# Minibinder variants against diphosphoinositol-polyphosphate diphosphatase

The target is diphosphoinositol-polyphosphate diphosphatase from Solanoideae.

Target sequence: MDLKEEGNDDLSILLNFSSVENNYIYRSGFPHPSNFAFLKSLNLRSIICLCPEPYPEEHMEFLRINNINLYQFGLDGTKDPSTMSSRSEIIMSALRVIIDERNYPVLLHCNRGKHRTGCVVGCLRKLQNWCLDAVVEEYKHFAGAKWRENDIKFLEGFDVQILFEYFSYL

Starting binder: MTEREKRKRRLKAVFKQIAEHILENESPSPDAAAFLRRVAAHSQEIPFDEVFAFFREEPDLFFPALPFLFDFFERELQ

Folding the sequences together gives this model.
Amino acid sequence: MDLKEEGNDDLSILLNFSSVENNYIYRSGFPHPSNFAFLKSLNLRSIICLCPEPYPEEHMEFLRINNINLYQFGLDGTKDPSTMSSRSEIIMSALRVIIDERNYPVLLHCNRGKHRTGCVVGCLRKLQNWCLDAVVEEYKHFAGAKWRENDIKFLEGFDVQILFEYFSYL
Amino acid sequence: MTEREKRKRRLKAVFKQIAEHILENESPSPDAAAFLRRVAAHSQEIPFDEVFAFFREEPDLFFPALPFLFDFFERELQ
């Protein structure tokens, strides 16, 4: 649908929305029903949800109607998704989906688009060989005043060796 | 041969596929290309640590390798 023609004032943009890679990878906070027209305009193939709760039925119906694949990681079974193993598993699962072009366009989101989303994007940037200062600057830009030192430490410590240990372990 | 040993052999075969892909589709430096040709020819003899060290020094070449590694991981989990 061409949004220019309608001049739709009801089109609500997703919380904390931005492009990670032009027209292929997007990031945001949790989509609400008021955002569904905007979501449709992105022509998404896939959504990665990093929230601990399942999508509500209204959201599942929207995905079904629009043929959008949902990848949900981090459903709350432990209470501490920030532990190294739990966070690393979530990061690896999300990265697997993000790097597969068959999933594009893909939206990556958590609740506010700041911490979990920011850590996944930061790891992607490190895999793209961004220097640490640039990675941290992007993370802080989206986290705003809510940035977390623990997330910065995680991004500082992430590198390709963690991935190789993951793939060769067991 | 144990299941773990069989899995390691399959991962080393994936390293061969990765090396062939990078040599064909990317532009590795002469030194990087020399290592990748060794992997393509002798993947079963090259220790994992040596492959780790290579990609640690060549992060731009590791990104194209990721689809192969994730595909391997998915196959091994079923």

All structures and binding outcomes here are computed predictions, not measurements.

## Glu74Asp

Q: What does shortening this acid in the binder's fourth helix do?

A: The variant ranks level with the start, which remains the working design. Glu74 only grazes target Arg96, whereas aspartate rests against it and forms a salt bridge, with no evident benefit.

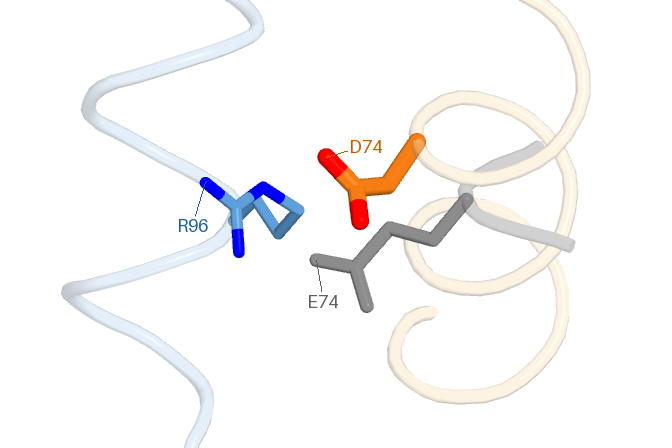
Glu74Asp beside target Arg96, with the old side chain gray, the new one orange and the target blue. Throughout, dashed lines are the polar contacts of just the one model drawn; a bond that most other predictions lack is treated as absent in the text.

## Leu66Phe

Q: How does an aromatic ring fare at position 66 in helix 4?

A: The variant is a poorer predicted binder, so leucine stays. Leu66 nestles against target Ile99 and Leu127. With phenylalanine the binder cannot be placed reliably, perhaps because the ring is too bulky for that hydrophobic spot.

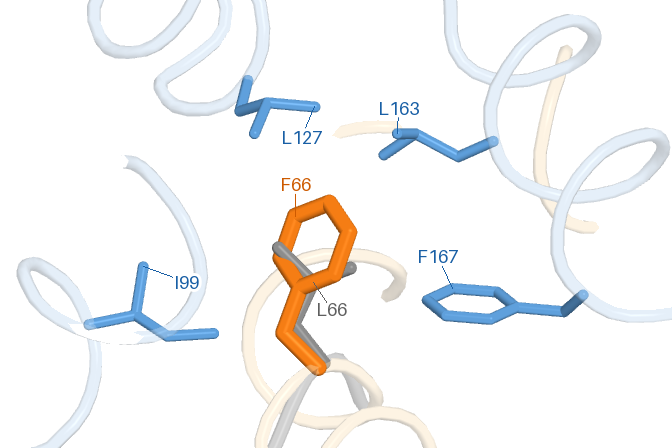
Leu66Phe overlaid on the working design's pose, with target Ile99, Leu127, Leu163 and Phe167.

## Thr2Ser

Q: Does removing a methyl group from the binder's N-terminal loop matter?

A: The edit is predicted to be tolerated, but is not kept. Neither residue has a lasting contact with the target. Binder Asp60 loses touch with target Asn129, suggesting that this contact is easily disturbed.

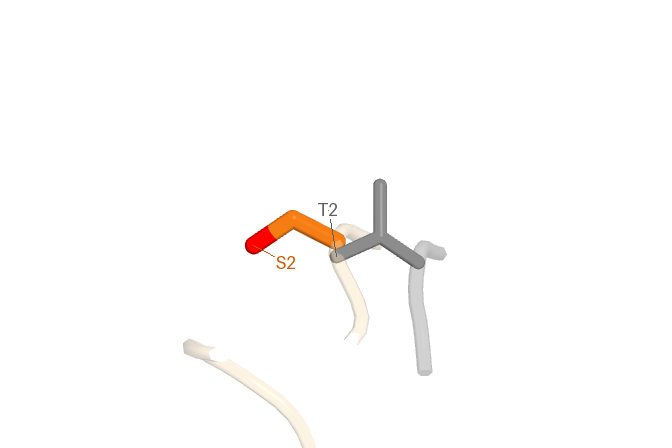
Thr2Ser, with no target residue near enough to draw.

## Phe63Leu

Q: What happens when leucine replaces this ring in helix 4?

A: The ranking hardly moves, and Phe63 stays. The ring lies against target Ile99, Leu124, Leu127 and Gln128, while leucine retains only Gln128. A new contact between binder Leu77 and target Leu170 may offset the loss.

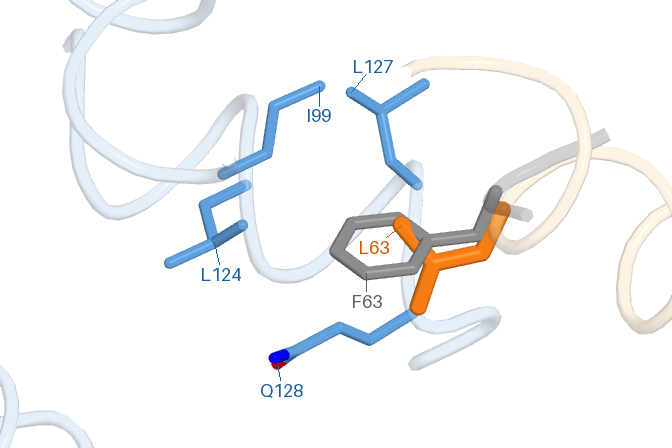
Phe63Leu with target Ile99, Leu124, Leu127 and Gln128.

## Leu69Ile

Q: What follows from moving this helix 4 side chain's branch nearer the backbone?

A: The variant ranks about the same and is not adopted. Leu69 touches target Phe167, but the isoleucine variant's placement is uncertain, so whether that contact survives is unknown.

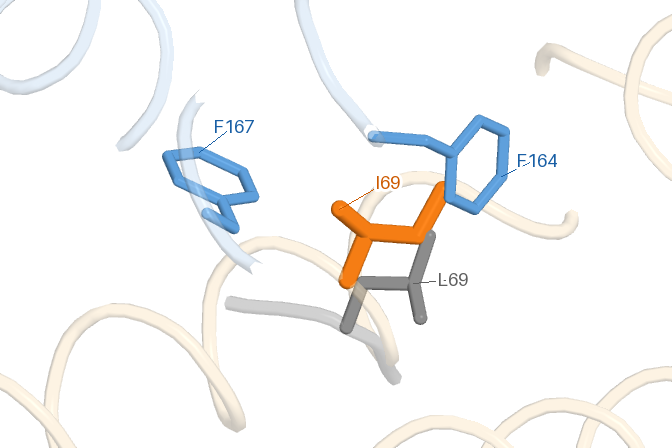
Leu69Ile with target Phe164 and Phe167.

## Phe70Val

Q: How does valine compare with phenylalanine here in helix 4?

A: The edit is predicted to be damaging and is dropped. Phe70 spans target Met92, Leu95, Arg96, Ile99 and Phe167, and the variant yields no dependable binding arrangement. Valine is probably too short to cover this largely hydrophobic patch.

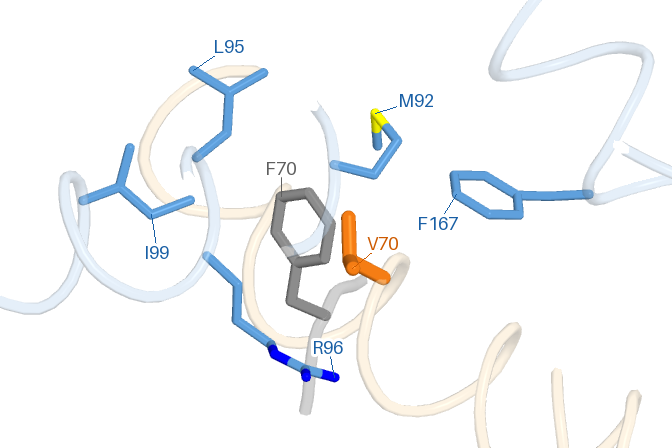
Phe70Val with target Met92, Leu95, Arg96, Ile99 and Phe167.

## Asp60Lys

Q: What does reversing a charge early in helix 4 do?

A: Predicted binding is essentially unchanged, and Asp60 stays. Aspartate touches target Asn129, while lysine finds no regular partner. Neither that contact nor the negative charge seems important.

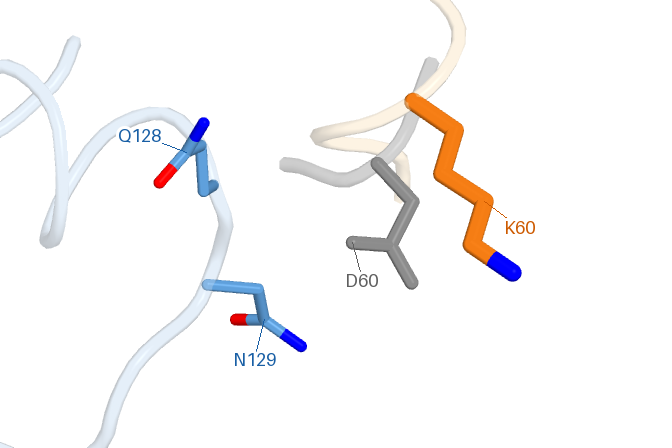
Asp60Lys with target Gln128 and Asn129.

## Phe63Met

Q: How does flexible methionine fare at binder position 63?

A: It ranks alongside the working design and is not kept. Of the ring's target partners, only Leu127 remains, while binder Leu11 and Leu69 gain target Phe167 and Phe164, respectively. As with leucine, a nonaromatic hydrophobic residue appears sufficient.

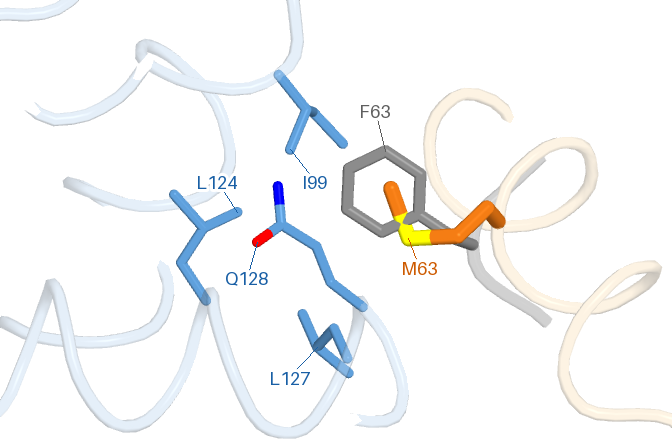
Phe63Met with target Ile99, Leu124, Leu127 and Gln128.

## Phe55Tyr

Q: What comes of adding a hydroxyl to this ring in helix 3?

A: The edit is predicted to be tolerated, though not carried forward. Both rings lean on target Phe164, which probably explains their similar showing.

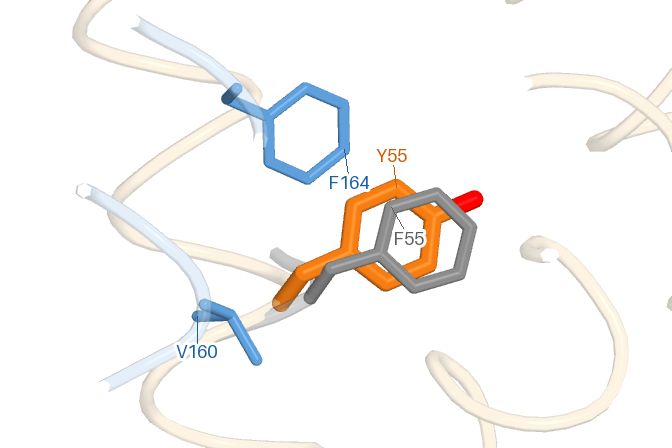
Phe55Tyr with target Val160 and Phe164.

## Leu11Gly

Q: What if this side chain in helix 1 is removed?

A: The rank is similar, and Leu11 stays. Leucine has no consistent target contact, and glycine only brushes target Phe167. Binder Phe15, Phe48 and Phe52 now reach that ring while binder Phe70 loses it, so the packing seems merely redistributed.

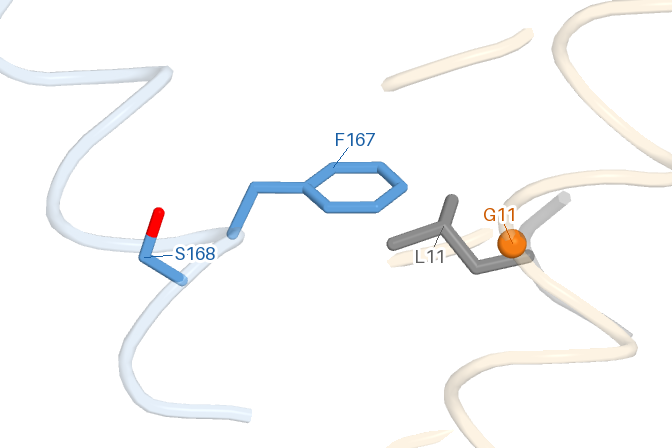
Leu11Gly with target Phe167 and Ser168.

## Arg7Met

Q: How does an uncharged side chain do at this helix 1 position?

A: The variant is a comparable predicted binder and is set aside. Arg7 lies against target Leu170 and hydrogen-bonds to its backbone. Methionine keeps only the packing, suggesting that the hydrogen bond is dispensable.

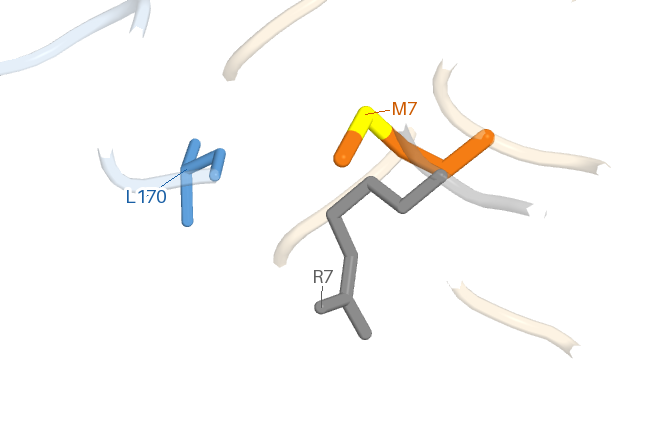
Arg7Met with target Leu170.

## Glu45Ser

Q: Does exchanging an acid for serine in helix 2 matter?

A: The edit is predicted to be neutral and is not retained. Neither residue steadily engages the target, and new contacts elsewhere, including binder Leu77 with target Leu170, bring no clear gain.

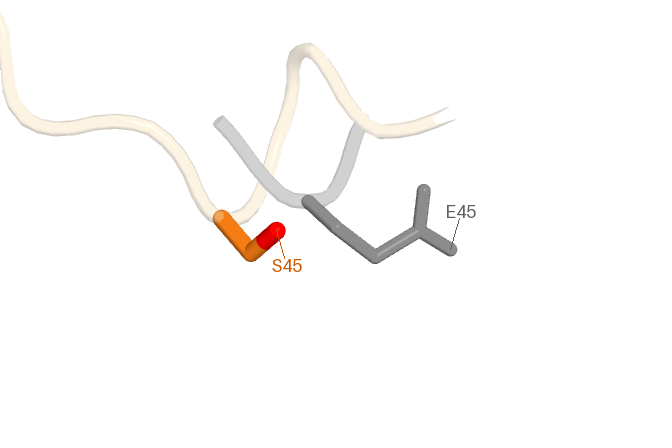
Glu45Ser, with no target residue within drawing range.

## Glu74Tyr

Q: What does an aromatic residue do at binder position 74?

A: It ranks about level, leaving the working design unchanged. Tyrosine settles against target Arg96, which glutamate hardly reaches. As with aspartate, closer contact with this arginine appears to add little.

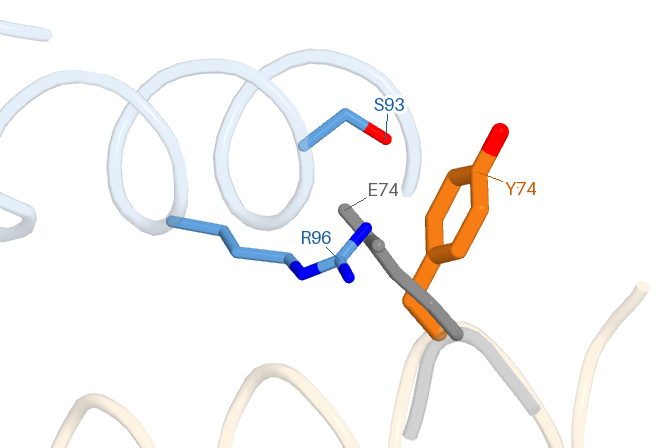
Glu74Tyr with target Ser93 and Arg96, the earlier binder overlaid on the variant's pose.

## Phe48Val

Q: What happens when valine replaces this ring in helix 3?

A: The variant is a far better predicted binder and becomes the working design. Phe48 presses on target Ser168, which valine scarcely touches. Binder Arg56 shifts from target Val160 to Phe164, binder Leu66 gains target Phe167, and binder Phe70 gains target Tyr166. Binder Asp60 and Phe62 release target Asn129 and Leu127, respectively.

A large ring may be a poor match for the small, polar serine. Trimming it plausibly lets the binder settle onto the target's aromatic residues.

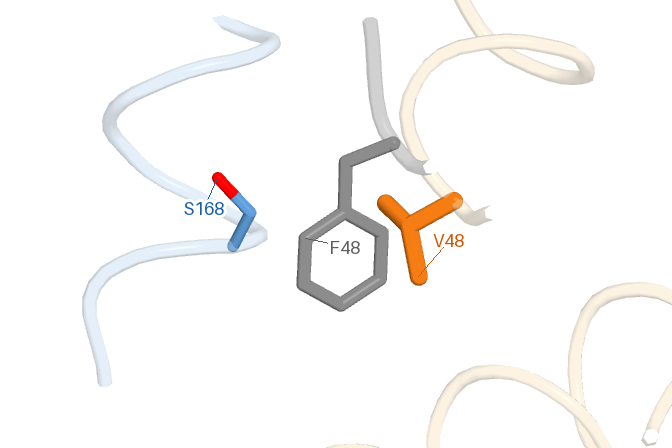
Phe48Val with target Ser168.

## Phe73Ala

Q: With Val48 in place, what does cutting this helix 4 side chain to a methyl group do?

A: The variant ranks far higher and becomes the working design. Alanine touches the same target residues as the ring did: Tyr166, Phe167 and Leu170. Binder Phe70 picks up target Leu95, and binder Leu77 meets target Leu170. The unchanged partners at position 73 do not explain the gain, but less bulk may let the helix seat more closely.

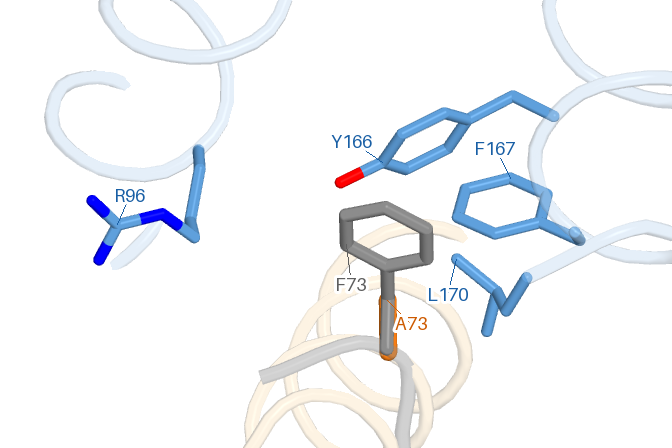
Phe73Ala with target Arg96, Tyr166, Phe167 and Leu170.

## Phe48Val with Phe73Ala

The best design overall carries these two edits. It ranks far above the start, and its interface is predicted with confidence.

Final binder: MTEREKRKRRLKAVFKQIAEHILENESPSPDAAAFLRRVAAHSQEIPVDEVFAFFREEPDLFFPALPFLFDFAERELQ

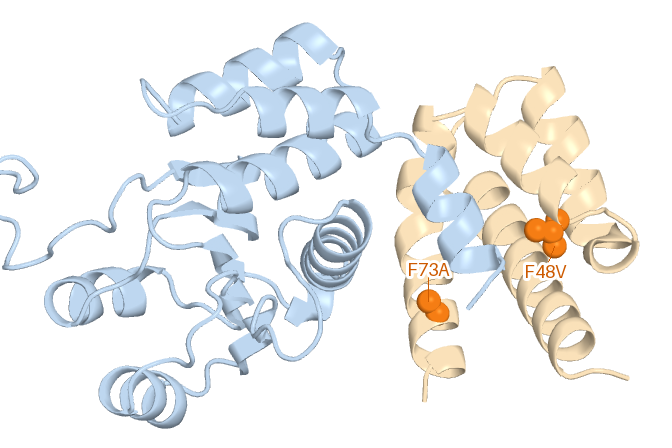
The whole final complex, with the target pale blue, the binder pale orange, and Phe48Val and Phe73Ala as orange spheres.

## What this target wants

The predictions favor a hydrophobic face on binder helix 4. At position 70 they favor a large ring, covering target Met92, Leu95, Arg96, Ile99, Tyr166 and Phe167, and at 66 a leucine, against target Ile99, Leu127 and Phe167. Binder Phe62, Phe63 and Leu69 extend this face, with leucine or methionine also tolerated at 63.

From helix 3, binder Phe52, Phe55 and Arg56 gather around target Phe164. That arginine also makes a modelled salt bridge with target Asp159 and a hydrogen bond to target Gln161, though no variant tests their worth. Binder Arg7 and the end of helix 4 meet target Leu170.

Small side chains are favored near the target's C-terminal stretch: valine at binder position 48 and alanine at 73. The edits tried at binder positions 2, 7, 11, 45, 55, 60 and 74 make little predicted difference. The predictions argue against phenylalanine at 48, 66 or 73, and against shrinking binder Phe70 to valine.